A helical minibinder for C2-DOMAIN ABA-RELATED 11

We start with an 83-residue minibinder that lays its second and third helices against the seed plant protein C2-DOMAIN ABA-RELATED 11, covering part of a helix, a strand and nearby loops. All the structures and binding outcomes here come from computation, so take them as plausible estimates that nobody has measured.

The target sequence: MGEPLGLLQVTVIQGKKLVIRDFKSSDPYVIVKLGNESAKTKVINNCLNPVWNEELNFTLKDPAAVLALEVFDKDRFKADDKMGHASLSLQPLISVARLRHVVRVSSGETTLRKVLPDPENCVSRESTISCIDGEVVQSVWLRLCAVESGEIELKIKLIDPPGTNK

The starting binder: DIEEIEEKFEKIKRKVEKGEGDFKELLELLEVLFRELIRAQNAGEFDPEEQEELFDKAEELLIEIEERERRRNESEEKEEEEQ

Predicted structure:
Amino acid sequence: MGEPLGLLQVTVIQGKKLVIRDFKSSDPYVIVKLGNESAKTKVINNCLNPVWNEELNFTLKDPAAVLALEVFDKDRFKADDKMGHASLSLQPLISVARLRHVVRVSSGETTLRKVLPDPENCVSRESTISCIDGEVVQSVWLRLCAVESGEIELKIKLIDPPGTNK
Amino acid sequence: DIEEIEEKFEKIKRKVEKGEGDFKELLELLEVLFRELIRAQNAGEFDPEEQEELFDKAEELLIEIEERERRRNESEEKEEEEQ
Repeated sequence: MGEPLGLLQVTVIQGKKLVIRDFKSSDPYVIVKLGNESAKTKVINNCLNPVWNEELNFTLKDPAAVLALEVFDKDRFKADDKMGHASLSLQPLISVARLRHVVRVSSGETTLRKVLPDPENCVSRESTISCIDGEVVQSVWLRLCAVESGEIELKIKLIDPPGTNK
Repeated sequence: DIEEIEEKFEKIKRKVEKGEGDFKELLELLEVLFRELIRAQNAGEFDPEEQEELFDKAEELLIEIEERERRRNESEEKEEEEQ
């Protein structure tokens, strides 16, 4: 029974303090993976604080899903260097999506859940999951692992499948 | 207060286990519980481990309420078919 939980819109907003991989700077891009699906951002040349604001879309099927990010330095003459990676459990987002049908919220934005930084996760700042006119949105900053510095800011929206119960 | 939240949680759980309360009543009680959880979270009243545990328990309770309703509807359908 492969009924999807919804459409996951991942906006890769920006990176901050990314590591240097080419003498003075880097040409970063982000690969985002969910299950067997993969998508990547454009490359931002010569920038350690890139702004992508790029929306990548995925089908969410697994309630235990984990979003994975890998950041690379684009190189023309050799293999792209790794600039770190991060992951984010989507369980809190999915939980809020289930619970919003029980809790009546007023129009506008209401924070329903918070995900806090923890040694066992990549969340670097308090992350909020809110309901905005029926749509569930998470704002999050992820610290990059396997590198000495770097954070990625994401905005994640979960949209119910068309024609499912309200 | 976490103790009051736990008492509300246990009350709903007992009703579900005993087959008491209809679906609408149980969801209304659950909504009150969730609103208290959200208010307390946003006021900073939980440590992170308590927060995660309470929200997980509330979601599990929602699942149990939905499953009980599904089983009751199946039983009613079988009785109608047999008559």

The binder's Leu30, Phe34, Ile38 and Leu62 rest on a hydrophobic patch formed by the target's Leu99, Val102, Val103 and Leu112. Around it, polar side chains reach for the target's backbone and its arginines. Every replacement is in the binder, and each variant is built on the best design so far, our baseline.

We begin with R35Q. Arg35 packs against the target's Val103 and hydrogen bonds to the backbone of its Arg104. Once R35Q is in the sequence, predicted affinity is lower. Glutamine keeps the hydrogen bond but loses Val103, and the binder's Gln41 lets go of the target's Arg113 and Lys114. Arginine's longer chain may help seat this helix.

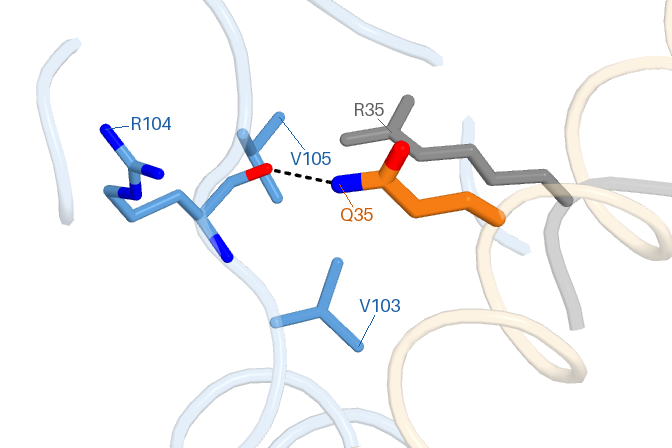
R35Q beside the target's Val103, Arg104 and Val105, with the old side chain in gray, the new one in orange and target residues in blue. Here and below, any dashes link polar atoms that lie close in one sampled model; a bond that most other predictions lack is treated as absent in the text.

Next, R35E/E59D changes that arginine along with Glu59, which hydrogen bonds to the target's Ser95 and forms a salt bridge with its Arg98. This variant is predicted to be a worse binder than the baseline. It has no reliable placement on the target, so we cannot read its contacts. Either the reversed charge or the shorter acid could be responsible.

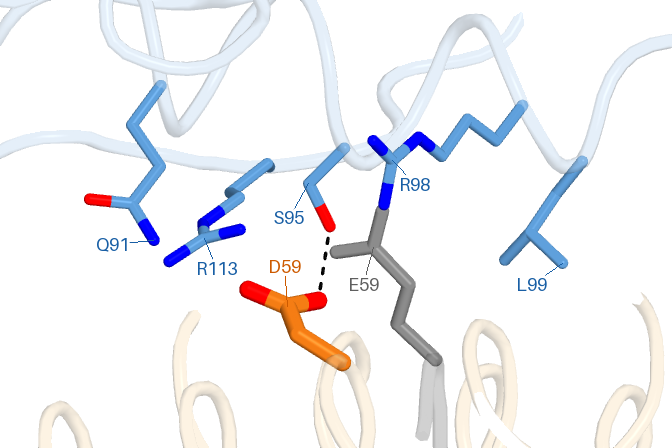
E59D, with the target's Ser95, Arg98 and their neighbours.

In I38L/D56S, the old Ile38 packs on the target's Val103 and Leu112, while Asp56 only grazes its Arg113. With these replacements, the binder likely ranks below the baseline. Leu38 holds Leu112 but misses Val103, and hydrogen bonds to the target's Ser95, Arg104 and Thr111 disappear. Side-chain shape may matter at 38, though Ser56, still grazing Arg113, could share the blame.

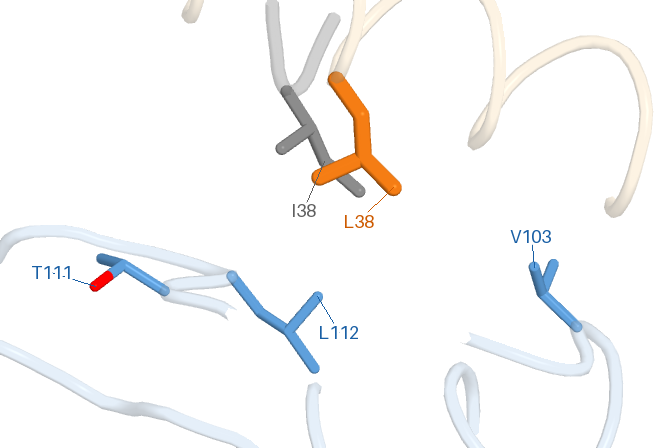
I38L among the target's Val103, Thr111 and Leu112.

E52R/E59R replaces the glutamates that pair with the target's Arg113 and Arg98, respectively. Against the target, this variant performs far worse than the baseline in the prediction. No dependable pose emerges. Repulsion is a reasonable guess, since both new arginines would face arginines on the target.

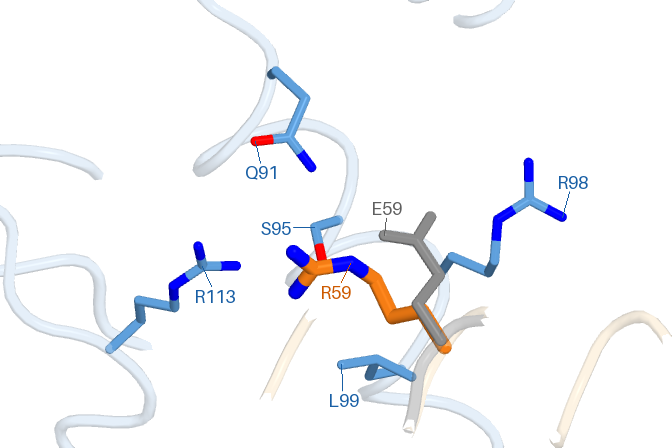
E59R laid onto the baseline's pose, near the target's Ser95, Arg98 and Arg113.

Now consider Q51I/E52A. Gln51 hydrogen bonds to the backbone of the target's Lys114, and Glu52 has that salt bridge to Arg113. Once both replacements are in, affinity is expected to be higher. Yet Ile51 makes no lasting contact, and Ala52 merely brushes Arg113. The contacts do not explain the gain, although alanine does suit a helix. We carry both forward.

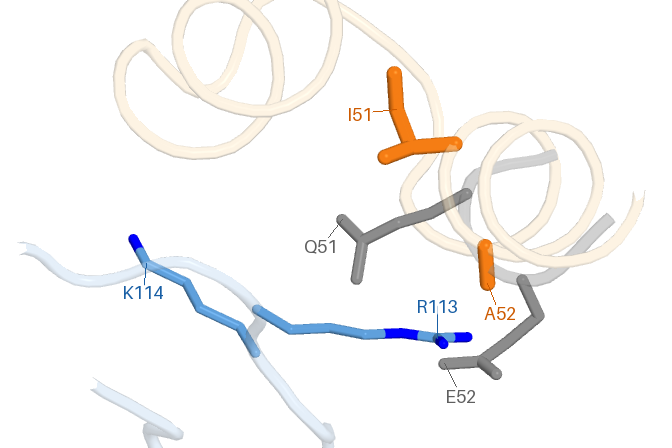
Q51I and E52A, with the target's Arg113 and Lys114.

R35K/I38N changes Arg35, still on the target's Val103 and Arg104, and Ile38, now resting on its Leu112. The modelled result is a far worse binder than the baseline, with no trustworthy pose. Lysine keeps the charge without arginine's hydrogen-bonding geometry, and asparagine brings a polar group to a greasy surface. Either could hurt.

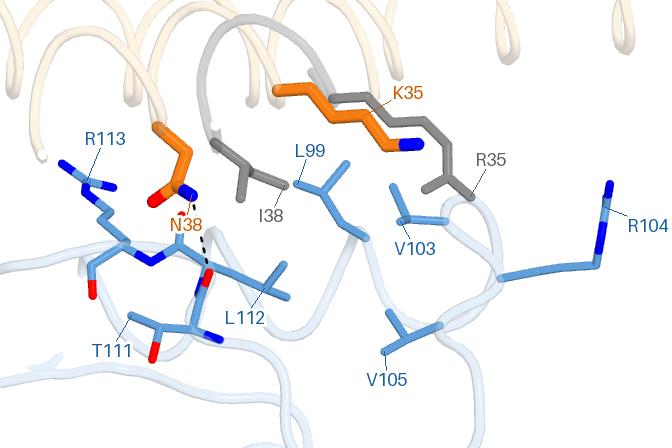
R35K and I38N, with target residues including Val103, Arg104 and Leu112.

Then comes Q41F/E66D. Gln41 lies against the target's Arg113 and Lys114 and hydrogen bonds to the Lys114 backbone, while Glu66 hardly reaches its Arg98. With this pair, the binder likely ranks far below the baseline. Its position on the target is uncertain. I suspect the phenylalanine, whose bulky ring cannot make that hydrogen bond, but the two changes are not separated.

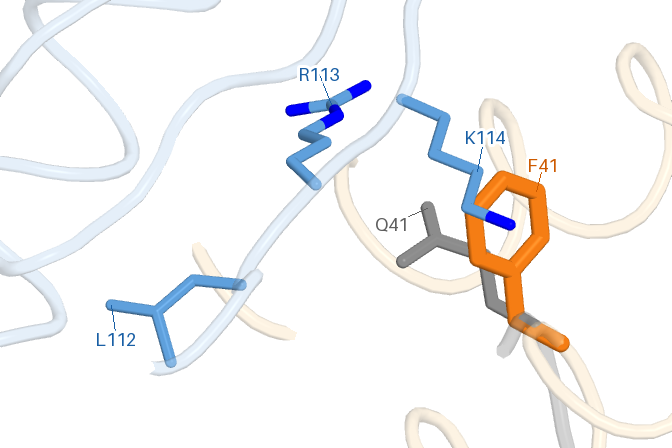
Q41F laid onto the baseline's pose, beside the target's Leu112, Arg113 and Lys114.

N42T replaces the asparagine that hydrogen bonds to the backbone of the target's Thr111. This variant is predicted to perform worse than the baseline. Thr42 loses the bond and only skims the target's Lys114. Threonine is polar too, but its hydroxyl probably cannot reach as far as the amide.

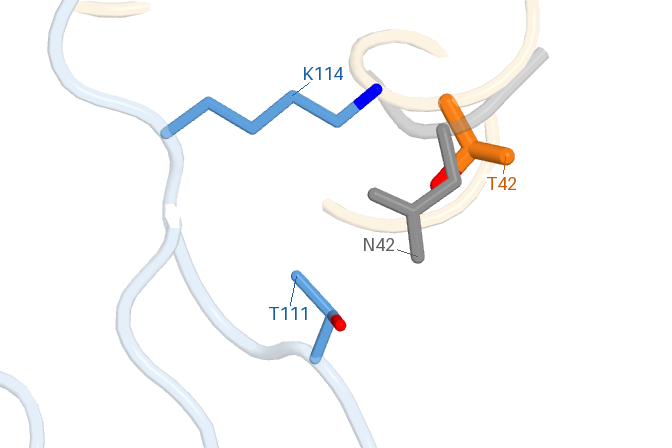
N42T, with the target's Thr111 and Lys114.

E66K reverses the charge on Glu66, which has only that faint contact with the target's Arg98. With E66K in the sequence, computed affinity is higher. Lys66 itself just brushes the target's Lys166. Elsewhere, the binder's Leu30 packs on the target's Val102 and its Ala58 and Leu62 on Leu99, while Leu62 and Ile63 leave Arg98 and Asp56 loses a salt bridge to Arg113. The benefit may come from a shift toward the hydrophobic patch. Lys66 joins the baseline.

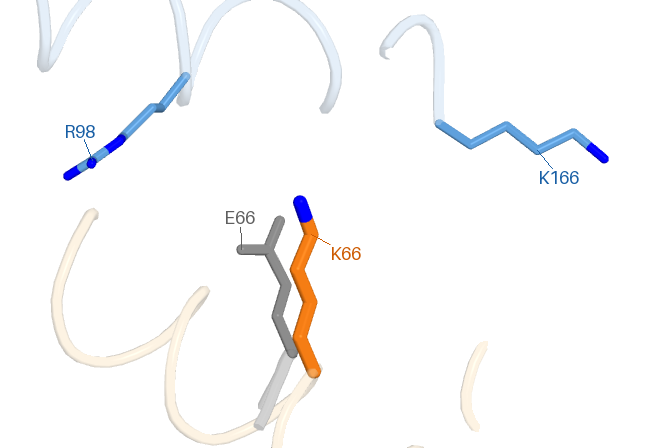
E66K, with the target's Arg98 and Lys166.

In L26Q/P48Q, Leu26 has no stable contact with the target, and Pro48 packs on the target's Leu116. This variant is a better binder than the baseline, according to the prediction. Gln26 stays clear of the target, but Gln48 packs on Val115 and hydrogen bonds to the Leu116 backbone, and the binder's Ile51 now rests on Leu116. That makes Gln48 the likelier contributor, though it is not tested alone. Both replacements stay.

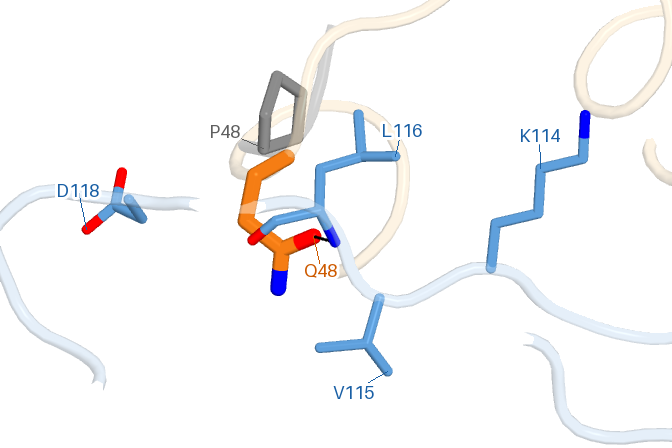
P48Q beside the target's Lys114, Val115, Leu116 and Asp118.

I38A/L54S alters two hydrophobic residues. Ile38 now only lightly touches the target's Val103, Thr111 and Leu112, and Leu54 makes no steady contact. With both replaced, the binder likely ranks far below the baseline. Ala38 still grazes Thr111 and Leu112, and Ser54 stays off the target. However, the binder's Arg35 loses Val103, Asn42 its bond to Thr111, and Gln48 its packing on Val115. One or both of the old side chains may support those neighbours.

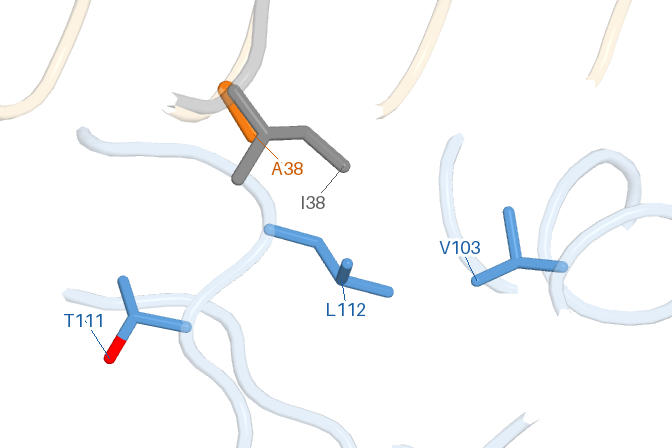
I38A, with the target's Val103, Thr111 and Leu112.

E59N removes the charge from Glu59, the partner of the target's Ser95 and Arg98. In the model, this variant performs worse than the baseline. Asn59 hydrogen bonds to Arg98 and the Ser95 backbone, but the salt bridge is gone, and the binder's Leu30 and Phe34 come off the target's Val102. A short, neutral amide seems a poor substitute for glutamate.

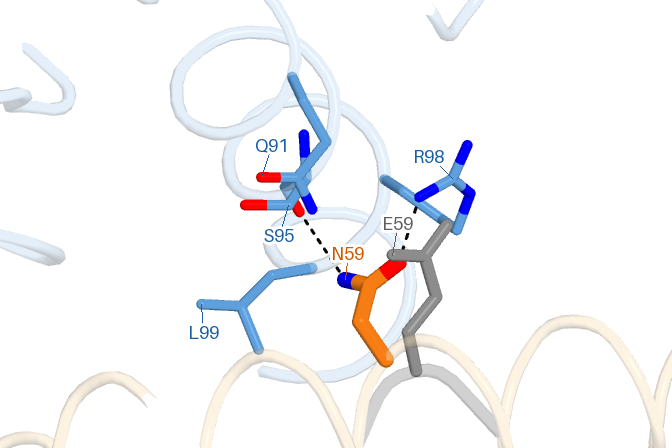
E59N, with the target's Gln91, Ser95, Arg98 and Leu99.

I38A/Q41I changes the lightly touching Ile38 together with Gln41, which hydrogen bonds to the backbone of the target's Leu112 and Lys114. Once these are in, predicted affinity is much lower. Ile41 packs on Leu112 but cannot make those bonds, and Asn42 again loses the target's Thr111. Weaker anchoring to the strand is plausible, though we cannot assign it to Ile41 alone.

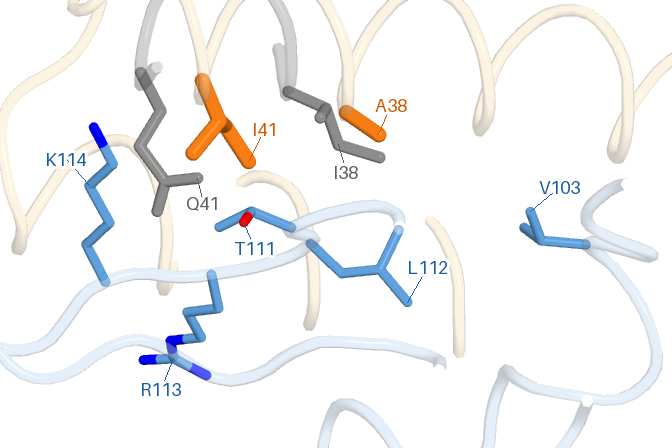
I38A and Q41I, with the target's Val103 and Thr111 through Lys114.

R35F/I38A replaces Arg35, with its hold on the target's Val103 and Arg104, and Ile38 a turn away. This variant is expected to be a far worse binder than the baseline. It settles into no convincing pose. Phenylalanine cannot supply arginine's hydrogen bond, but the smaller side chain at 38 might be enough to explain the drop.

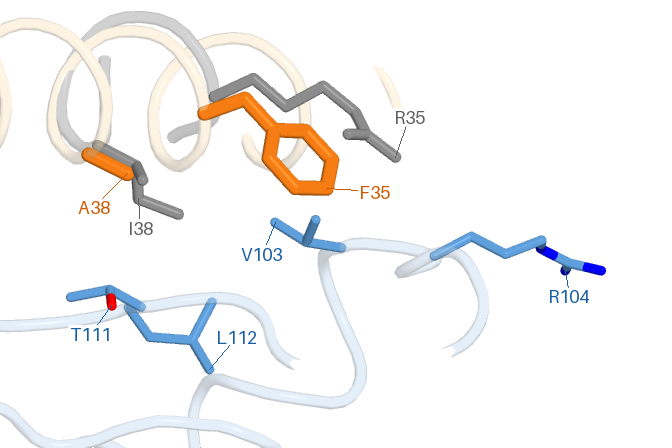
R35F and I38A laid onto the baseline's pose, near the target's Val103, Arg104, Thr111 and Leu112.

L54S/E59N combines changes at Leu54, off the target, and Glu59, on the target's Ser95 and Arg98. With both, the binder likely ranks far below the baseline. Asn59 bonds to Ser95 but no longer holds Arg98, and the binder's Phe34 and Ile51 lose Val102 and Leu116, respectively. The fall is larger than for E59N alone, so Leu54 may help keep the binder's own helices packed.

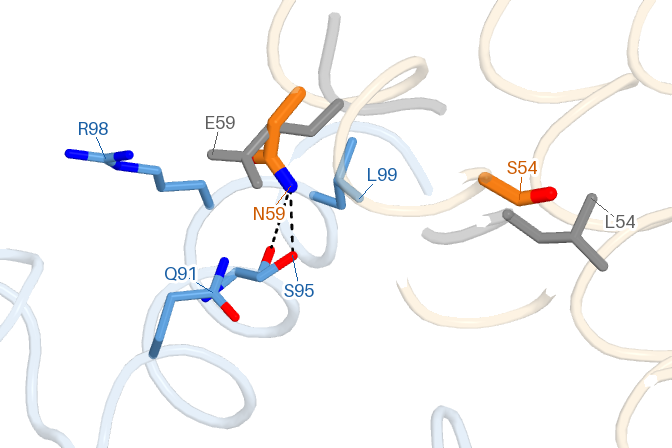
L54S/E59N, in a view that includes the target's Ser95, Arg98 and Leu99.

Now take I38A by itself, trimming the side chain that brushes the target's Val103, Thr111 and Leu112. Its predicted performance is far worse than the baseline's. Ala38 no longer reaches Val103, and the binder's Phe34, Arg35 and Asn42 lose contact with Val102, Val103 and Thr111, respectively. Isoleucine probably fills space that keeps its neighbours in place. This replacement could therefore account for the large drop in every pair containing it.

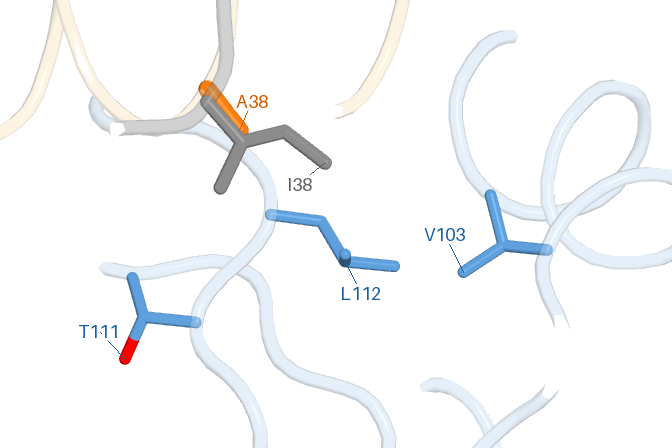
I38A alone, facing the target's Val103, Thr111 and Leu112.

The best design overall carries L26Q/P48Q/Q51I/E52A/E66K. It is predicted to bind far better than the starting design, and its interface is modelled with confidence.

Its sequence: DIEEIEEKFEKIKRKVEKGEGDFKEQLELLEVLFRELIRAQNAGEFDQEEIAELFDKAEELLIEIKERERRRNESEEKEEEEQ

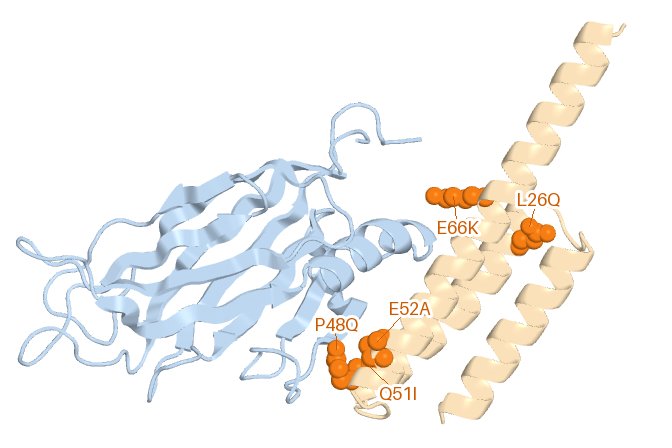
The whole final complex, with the target in pale blue, the binder in pale orange and side chains that differ from the start as orange spheres.

So what does this target want? The predictions favor hydrophobic side chains at binder positions 30, 34, 55, 58 and 62, covering the target's Leu99, Val102, Val103 and Leu112, with isoleucine at 38 and probably leucine at 54 in support. They favor polar side chains that can reach the target's backbone: Arg35 for Arg104, Gln41 for Leu112 and Lys114, Asn42 for Thr111, and Gln48 for Leu116, with Ile51 packing alongside. They also favor glutamate at 59, facing Arg98, whereas the acids at 52 and 66 can give way to alanine and lysine.

The same predictions argue against shrinking Ile38, shortening the side chains at 35 and 42, or removing the charge at 59. With less certainty, because these changes came in pairs, they also discourage a hydrophobic residue at 41 and arginines at both 52 and 59.